# Fitting a minibinder to an Xcc1710-like domain

How can a helical binder grip a surface that mixes greasy side chains, charges and exposed backbone? Nonpolar groups gain from being covered, whereas polar groups give up water when buried and need a well-placed partner in return. A site on an Xcc1710-like domain-containing protein from Burkholderiaceae posed this problem for a 71-residue minibinder.

Target sequence: MQRGPPARRATAPRNAAHRPVPETPHTLPPRAAAGAPDGIPALKLHSSDPSNALNTFTAYGDGYIEINKVRYEQSLLVMPEGAVVPWDVARFEDLAPEHFARLLDLAPELVVFGSGNRLRFPHPRLTAVLAAQRIGVETMDIQAACRTYNILMAEGRKVAAALLIERD

Starting binder: MSHERPSDEEFDEILDEAYERFEEKARESGKVSREKVREFQAGLEEAYRLYEQGYSESYVRSFLEKIFRRL

This is the structural model for those sequences.
């Protein structure tokens, strides 16, 4: 059984950049749910319905995010196209190489890693599997990650958001 | 010691020192740009690659020192 070193709060940056990374105004792209009609939740799409609305972050707050106005309160992997994927990790210290290896199946051009309510750098051994495939990882807090993803997605980039949502 | 490849635990200590130093620089400047965060993270990834390739502790520490001079 293979097991990477867990991310450790005591050894990882505890207080690196507690303040969010400065960005342009915190405004989501307009009409983030423009492709999703009212009353058709993404979770109930029929197999015959084309799911061609892009996944767009439409809100975020303490312990949650919204994608196309649907609220999620758990860690997620998000691509511009396709279903929102649950990310099976709930705490930073529980991150392991296999959590980042999940992103290989999504084949993104780059990964925006939202490390939670504060900036925390994953140990490089956790993201090494992505680096080996030349998939860059940019770390930021959740709010910055959502904004950055929306911008890159709107530019047509094949970006993945890997968002850690912890429940303390 | 400094001319040998660090153990896993010694490398983790080097990373911990780098994290603490980055936090200290961020606190002194009062803010951290996305570009500086990206440069620091890329530096940690390269330090890890050098460590994985068998470079010595002194080499890895020297590399990280160059990163901090640019931050």

All structures and outcomes here came from computational prediction, and none was measured in an assay.

The site combined a target loop running from Leu119 to His123, a helix bearing Pro124, Arg125, Thr127 and Ala128, and a strand from Val137 to Met140. The binder met it with helices 1 and 2. In the text, residues numbered above 71 belong to the target and the rest to the binder. Each design was built on and compared with the baseline, the best sequence up to that point.

## Design 1: Gln41Arg

Gln41Arg, in helix 2, was predicted to impair binding severely. Glutamine had rested against Phe121 while hydrogen bonding to Thr139 and its backbone. Arginine kept the Phe121 contact but bonded to Thr127 and the Pro122 backbone instead, and the binder moved. A compact amide, able to both donate and accept hydrogen bonds, probably suited the strand better. The edit was dropped.

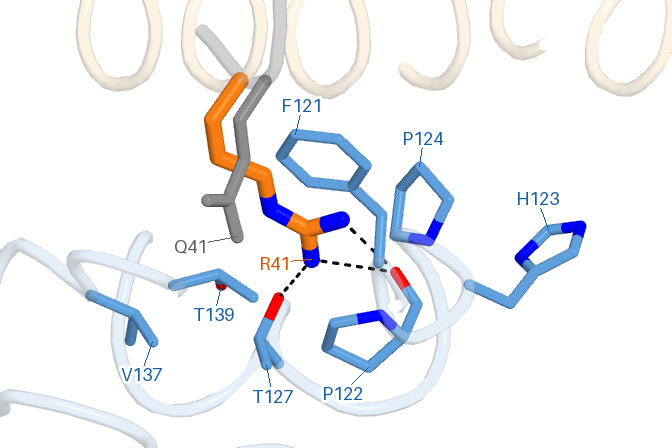
Gln41Arg near target Phe121, Pro122, Thr127 and Thr139, with the old side chain gray, the new one orange and target residues blue. Each close-up shows one of several predicted models, with close polar atoms joined by dashes; the discussion ignores those that don't recur across predictions.

## Design 2: Asp12Gln, Phe22Leu, Glu23His and Glu45Tyr

With Asp12Gln, Phe22Leu and Glu23His in helix 1 and Glu45Tyr in helix 2, predicted binding was much weaker. Asp12 had engaged His123 and Arg125, and Phe22 had lain against Phe121. Glu45 had only grazed the target, and Glu23 had no stable partner. The variant could not be placed reliably, so its contacts could not identify a culprit. The baseline stayed.

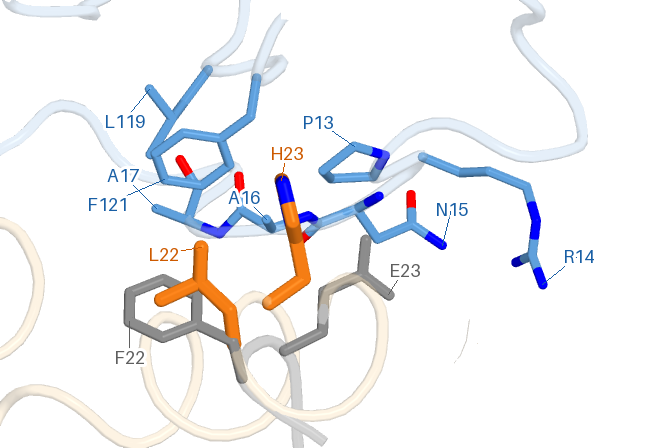
Glu23His and Phe22Leu near target Leu119 and Phe121, with the variant superimposed on the baseline.

## Design 3: Phe40Tyr

The helix 2 edit Phe40Tyr was expected to give a far weaker binder. Both rings contacted Phe121, and as the binder repositioned, Tyr19 even gained a hydrogen bond to the Pro122 backbone. These contacts did not explain the loss, although the added hydroxyl may have been hard to accommodate in a nonpolar spot. Phe40 was retained.

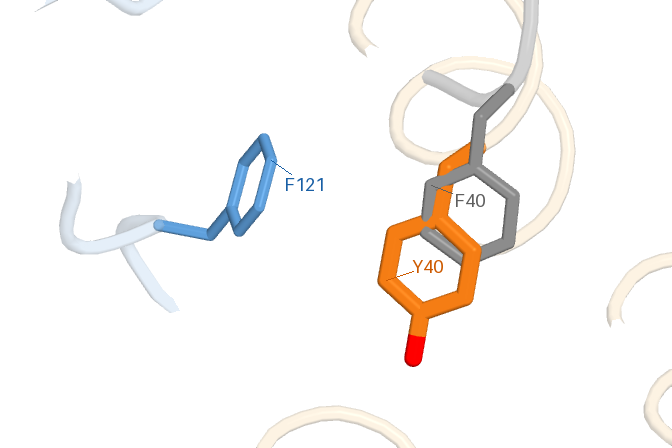
Phe40Tyr beside target Phe121.

## Design 4: Phe22Leu, Arg38Lys, Glu45Asn and Tyr48Trp

Combining Phe22Leu in helix 1 with Arg38Lys, Glu45Asn and Tyr48Trp in helix 2 was predicted to impair binding greatly. Leu22 still met Phe121, Trp48 covered the same patch as tyrosine, Asn45 remained peripheral, and Lys38 added a salt bridge to Glu138. However, the binder settled differently and Gln41 lost its bond to the Thr139 backbone. That loss may have mattered, but no single edit could be blamed, and all were discarded.

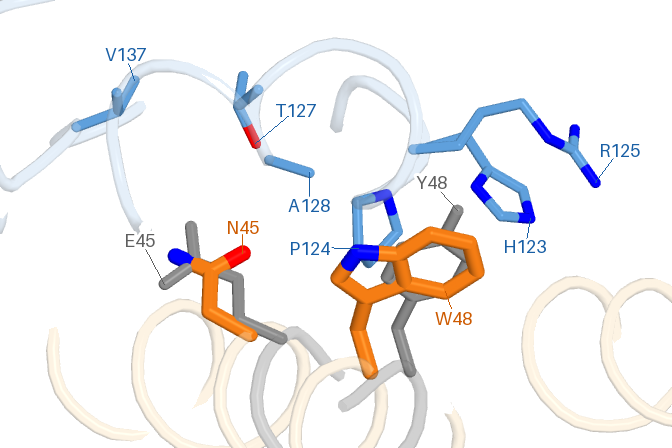
Tyr48Trp and Glu45Asn near target His123, Pro124, Arg125, Thr127 and Ala128.

## Design 5: Asp12Gln

Predicted binding was far weaker with Asp12Gln alone. The neutral amide preserved the hydrogen bond to His123 but lost the salt bridge to Arg125, and the binding geometry changed. This suggested that the negative charge mattered here, and that this edit could have been enough to account for design 2. Aspartate stayed.

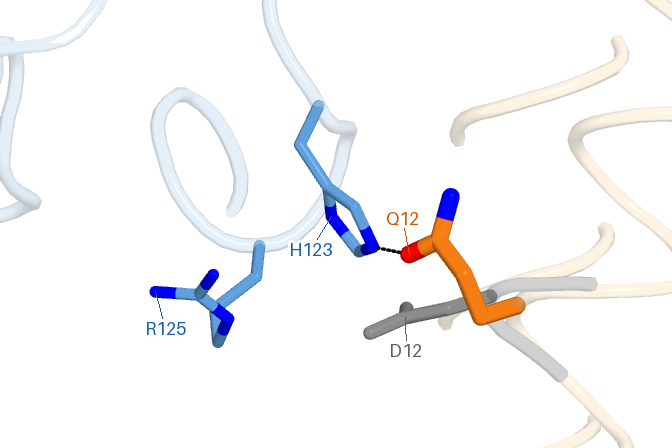
Asp12Gln beside target His123 and Arg125.

## Design 6: Asp12Tyr

Asp12Tyr was also expected to make a much weaker binder. No dependable arrangement of the complex emerged, leaving the new contacts unknown. Like glutamine, tyrosine is larger than aspartate and uncharged, so the result fitted a preference for a small acid facing His123 and Arg125. The baseline was unchanged.

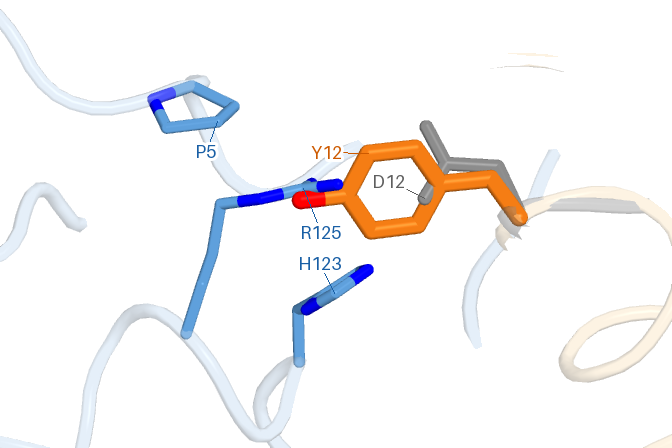
Asp12Tyr near target His123 and Arg125, with the variant overlaid on the baseline.

## Design 7: Arg34Leu

In helix 2, Arg34Leu was predicted to impair binding. Arginine had formed a salt bridge with Glu138, whereas leucine only brushed Met140. The repositioned binder gained a Glu23 salt bridge to Arg118 and a Gln41 hydrogen bond to the Val137 backbone, but these apparently did not make up for the lost pairing. Arg34 was kept.

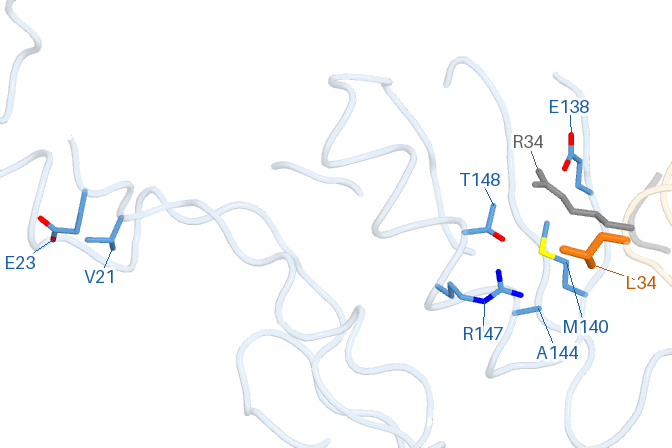
Arg34Leu near target Glu138, Met140 and Thr148.

## Design 8: Leu15Phe, Glu23Asp, Arg38Glu and Phe40Pro

Leu15Phe and Glu23Asp in helix 1, together with Arg38Glu and Phe40Pro in helix 2, left predicted binding far weaker. Leu15 had contacted His123 and Pro124, Arg38 had leaned on Glu138, and Phe40 had met Phe121. The variant's placement was too uncertain to read. Proline could have disrupted helix 2, and Glu38 could have repelled Glu138, but neither effect was isolated. None of the edits was kept.

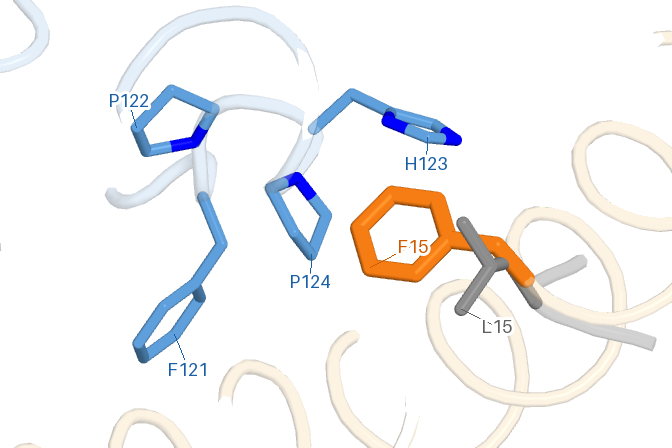
Leu15Phe near target Phe121, Pro122, His123 and Pro124.

## Design 9: Asp8Glu and Tyr19Trp

The helix 1 pair Asp8Glu and Tyr19Trp was predicted to impair binding sharply. Glu8 reached Arg125 for a new salt bridge, but Trp19 hardly touched Phe121, against which tyrosine had packed. The binder moved and Gln41 lost its bond to the Thr139 backbone. The larger ring may have fitted poorly, though the edits were not tested separately. Both were dropped.

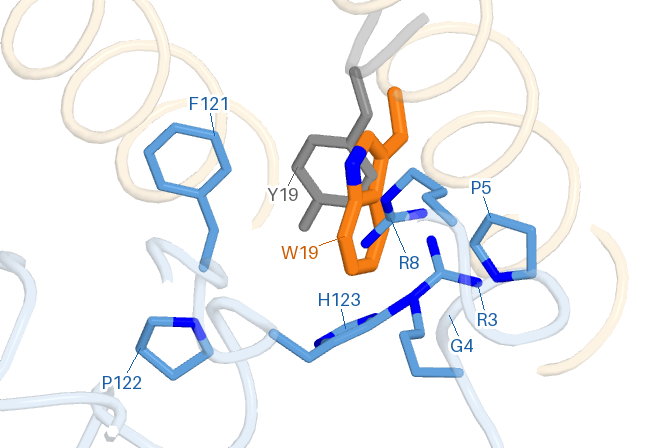
Tyr19Trp near target Phe121, Pro122 and His123.

## Design 10: Tyr48Glu

A much weaker binder was expected from Tyr48Glu. The helix 2 tyrosine had spread across His123, Pro124, Arg125 and Ala128, and without it the complex could not be modelled with confidence. An acid might seem a natural partner for Arg125, but this patch probably needed the broad face of a ring. Tyr48 remained.

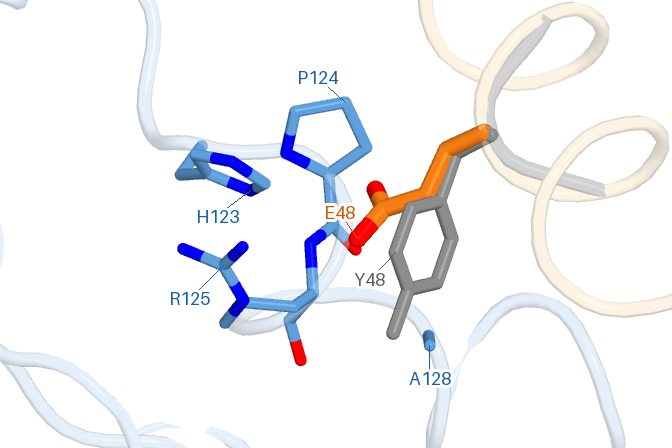
Tyr48Glu near target His123, Pro124, Arg125 and Ala128, with the variant superimposed on the baseline.

## Design 11: Leu15Phe and Arg34Glu

Predicted binding became much weaker with Leu15Phe in helix 1 and Arg34Glu in helix 2. Phe15 kept leucine's contacts with His123 and Pro124, but Glu34 found no lasting partner. In the altered complex, Arg38 also left Glu138, while Gln41 bonded to the Val137 backbone. Charge reversal beside Glu138 was a plausible cause, although the bulkier Phe15 may have contributed. The pair was discarded.

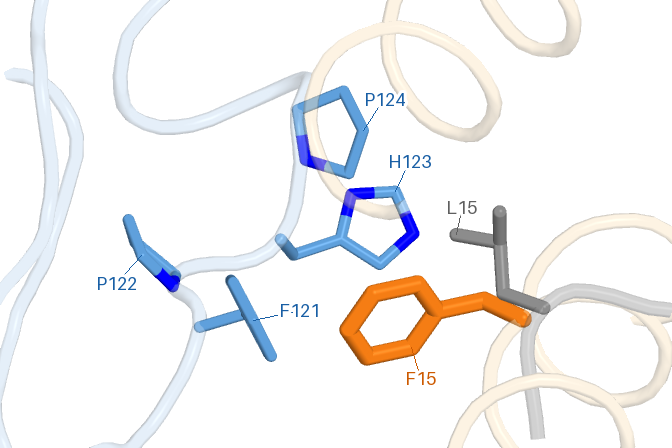
Leu15Phe beside target His123 and Pro124, with Phe121 and Pro122 nearby.

## Design 12: Tyr19Glu

Tyr19Glu, in helix 1, was predicted to improve binding. Glutamate still lay against Phe121, and the binder adjusted so that Leu44 in helix 2 reached that ring too. Removing a bulky aromatic may have let the helices close more snugly around Phe121, which would also fit the result with tryptophan in design 9. This design became the baseline.

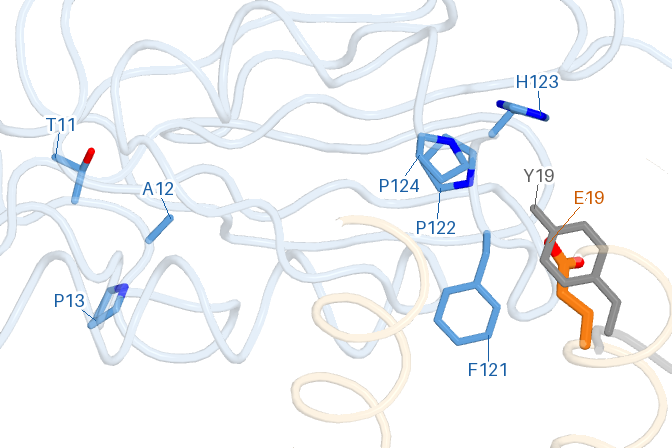
Tyr19Glu near target Phe121, Pro122, His123 and Pro124.

## Design 13: Val37Lys and Glu52Leu

Adding Val37Lys and Glu52Leu in helix 2 gave stronger predicted binding. Lys37 contacted Leu119 and Phe121 just as valine had in the baseline, and neither residue at position 52 engaged the target consistently. The contacts therefore left the gain unexplained. Lysine's hydrocarbon stem can serve as a packing surface, and leucine favors helices, but neither edit could be credited alone. Both were carried forward.

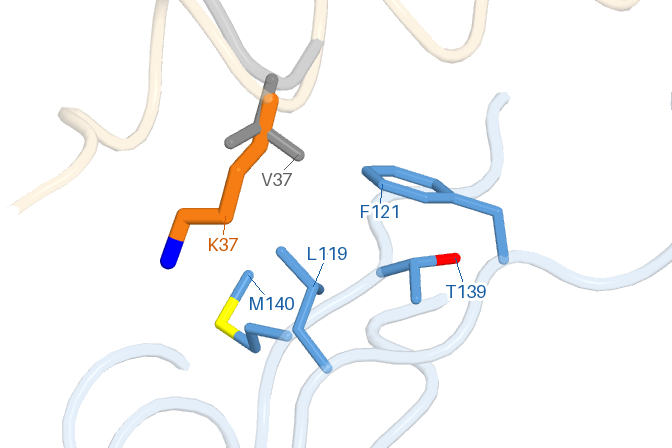
Val37Lys near target Leu119, Phe121, Thr139 and Met140.

## Design 14: Glu9Asp, Leu15Val, Arg34Tyr and Lys37Gly

Glu9Asp and Leu15Val in helix 1, with Arg34Tyr and Lys37Gly in helix 2, were predicted to impair binding heavily. Position 9 stayed out of the interface, and Val15 still met His123 and Pro124. Tyr34 traded the Glu138 salt bridge and a Thr148 contact for packing against Met140. Gly37 lost Leu119 and scarcely reached Phe121, which Leu44 also left as the binder moved. Lost charge pairing and thinner packing probably both contributed. The baseline stood.

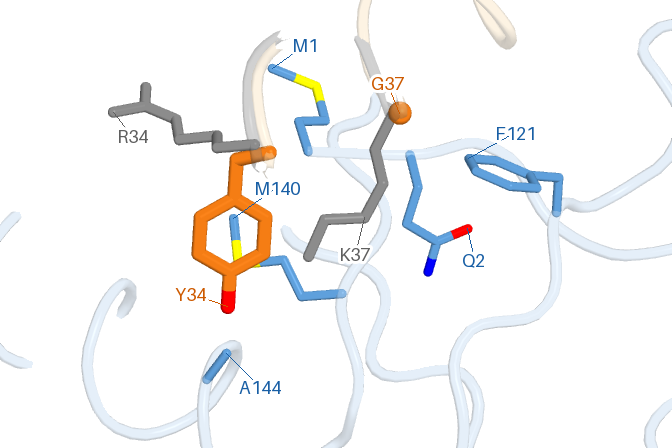
Arg34Tyr and Lys37Gly near target Phe121, Met140 and Ala144, with the baseline binder overlaid on the variant.

## Design 15: Glu4Arg, Glu23His, Tyr51Phe and Arg61Tyr

A stronger binder was expected from Glu4Arg in the N-terminal loop, Glu23His in helix 1, Tyr51Phe in helix 2 and Arg61Tyr in helix 3. Glu23 had only skimmed Arg118 and Leu119, whereas His23 nestled against Leu119 and hydrogen bonded to its backbone. Gln41 also gained contact with Val137. The other edited positions had no persistent target partners, making His23 the likeliest contributor, though it was never tested alone and had also appeared in design 2. All four edits entered the baseline.

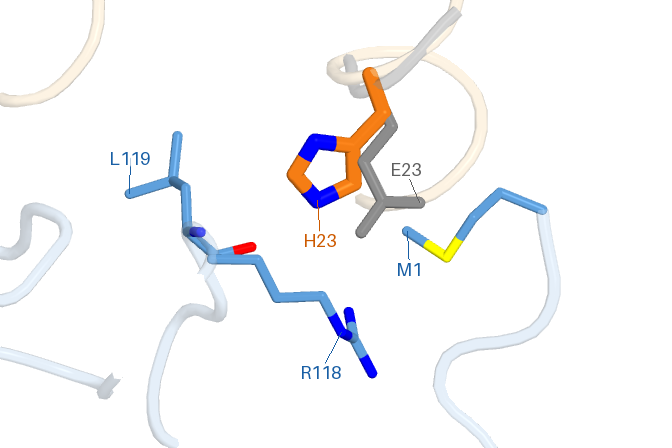
Glu23His beside target Arg118 and Leu119.

## Design 16: Arg34Lys and Tyr48Phe

With Arg34Lys and Tyr48Phe in helix 2, predicted binding was weaker. Phe48 preserved the contacts with His123, Pro124 and Arg125. Lys34 lost the salt bridge and the Thr148 contact, only grazing Glu138, while Arg38 parted from Glu138 and Gln41 from Val137. Positive charge alone may not replace arginine's reach and broad guanidinium group, although the missing tyrosine hydroxyl could also have mattered. Neither edit was kept.

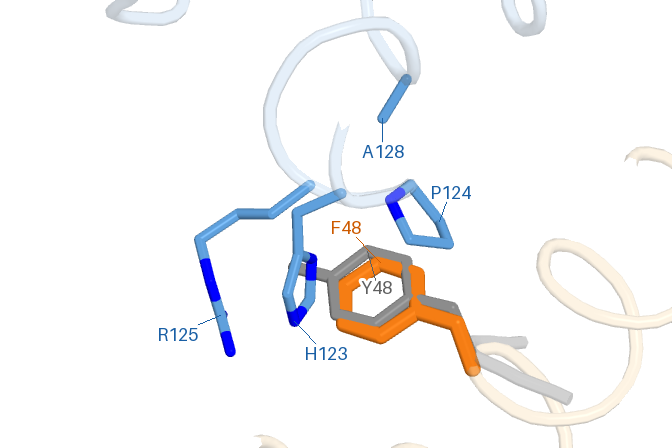
Tyr48Phe near target His123, Pro124, Arg125 and Ala128.

## What this target wants from a binder

Design 15 was the best overall, with a confidently modelled interface and far stronger predicted binding than the start. It carried Glu4Arg, Tyr19Glu, Glu23His, Val37Lys, Tyr51Phe, Glu52Leu and Arg61Tyr.

Final binder: MSHRRPSDEEFDEILDEAEERFHEKARESGKVSREKKREFQAGLEEAYRLFLQGYSESYVYSFLEKIFRRL

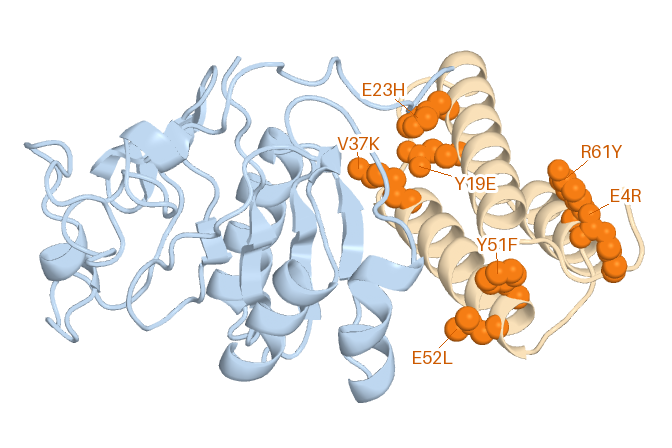
The final complex, with the target pale blue, the binder pale orange and side chains that differ from the start as orange spheres.

The predictions favored a close-fitting enclosure for target Phe121, built from binder Glu19, Phe22, Lys37, Phe40, Gln41 and Leu44. Position 19 did better with glutamate than with a large ring, and in the final model Glu19 also hydrogen bonded to the Phe121 backbone. Next door, His23 offered both packing and a backbone hydrogen bond at Leu119. Nonpolar Phe11 and Leu15 lay against His123, while aromatic Tyr48 covered His123, Pro124 and Arg125.

Around this core, the predictions favored specific polar partners: a small acid at position 12 for His123 and Arg125, glutamine at 41 for Thr139, and arginine at 34 for Glu138, supported by Arg38.

They disfavored neutral replacements for Asp12, leucine at 34, a hydroxyl on Phe40, arginine at 41 and an acid at 48. Proline or glycine in helix 2 also called for caution, though each was tried only alongside other edits. New salt bridges and hydrogen bonds repeatedly accompanied weaker predicted binding, so the predictions favored adding contacts while keeping the existing polar anchors in place.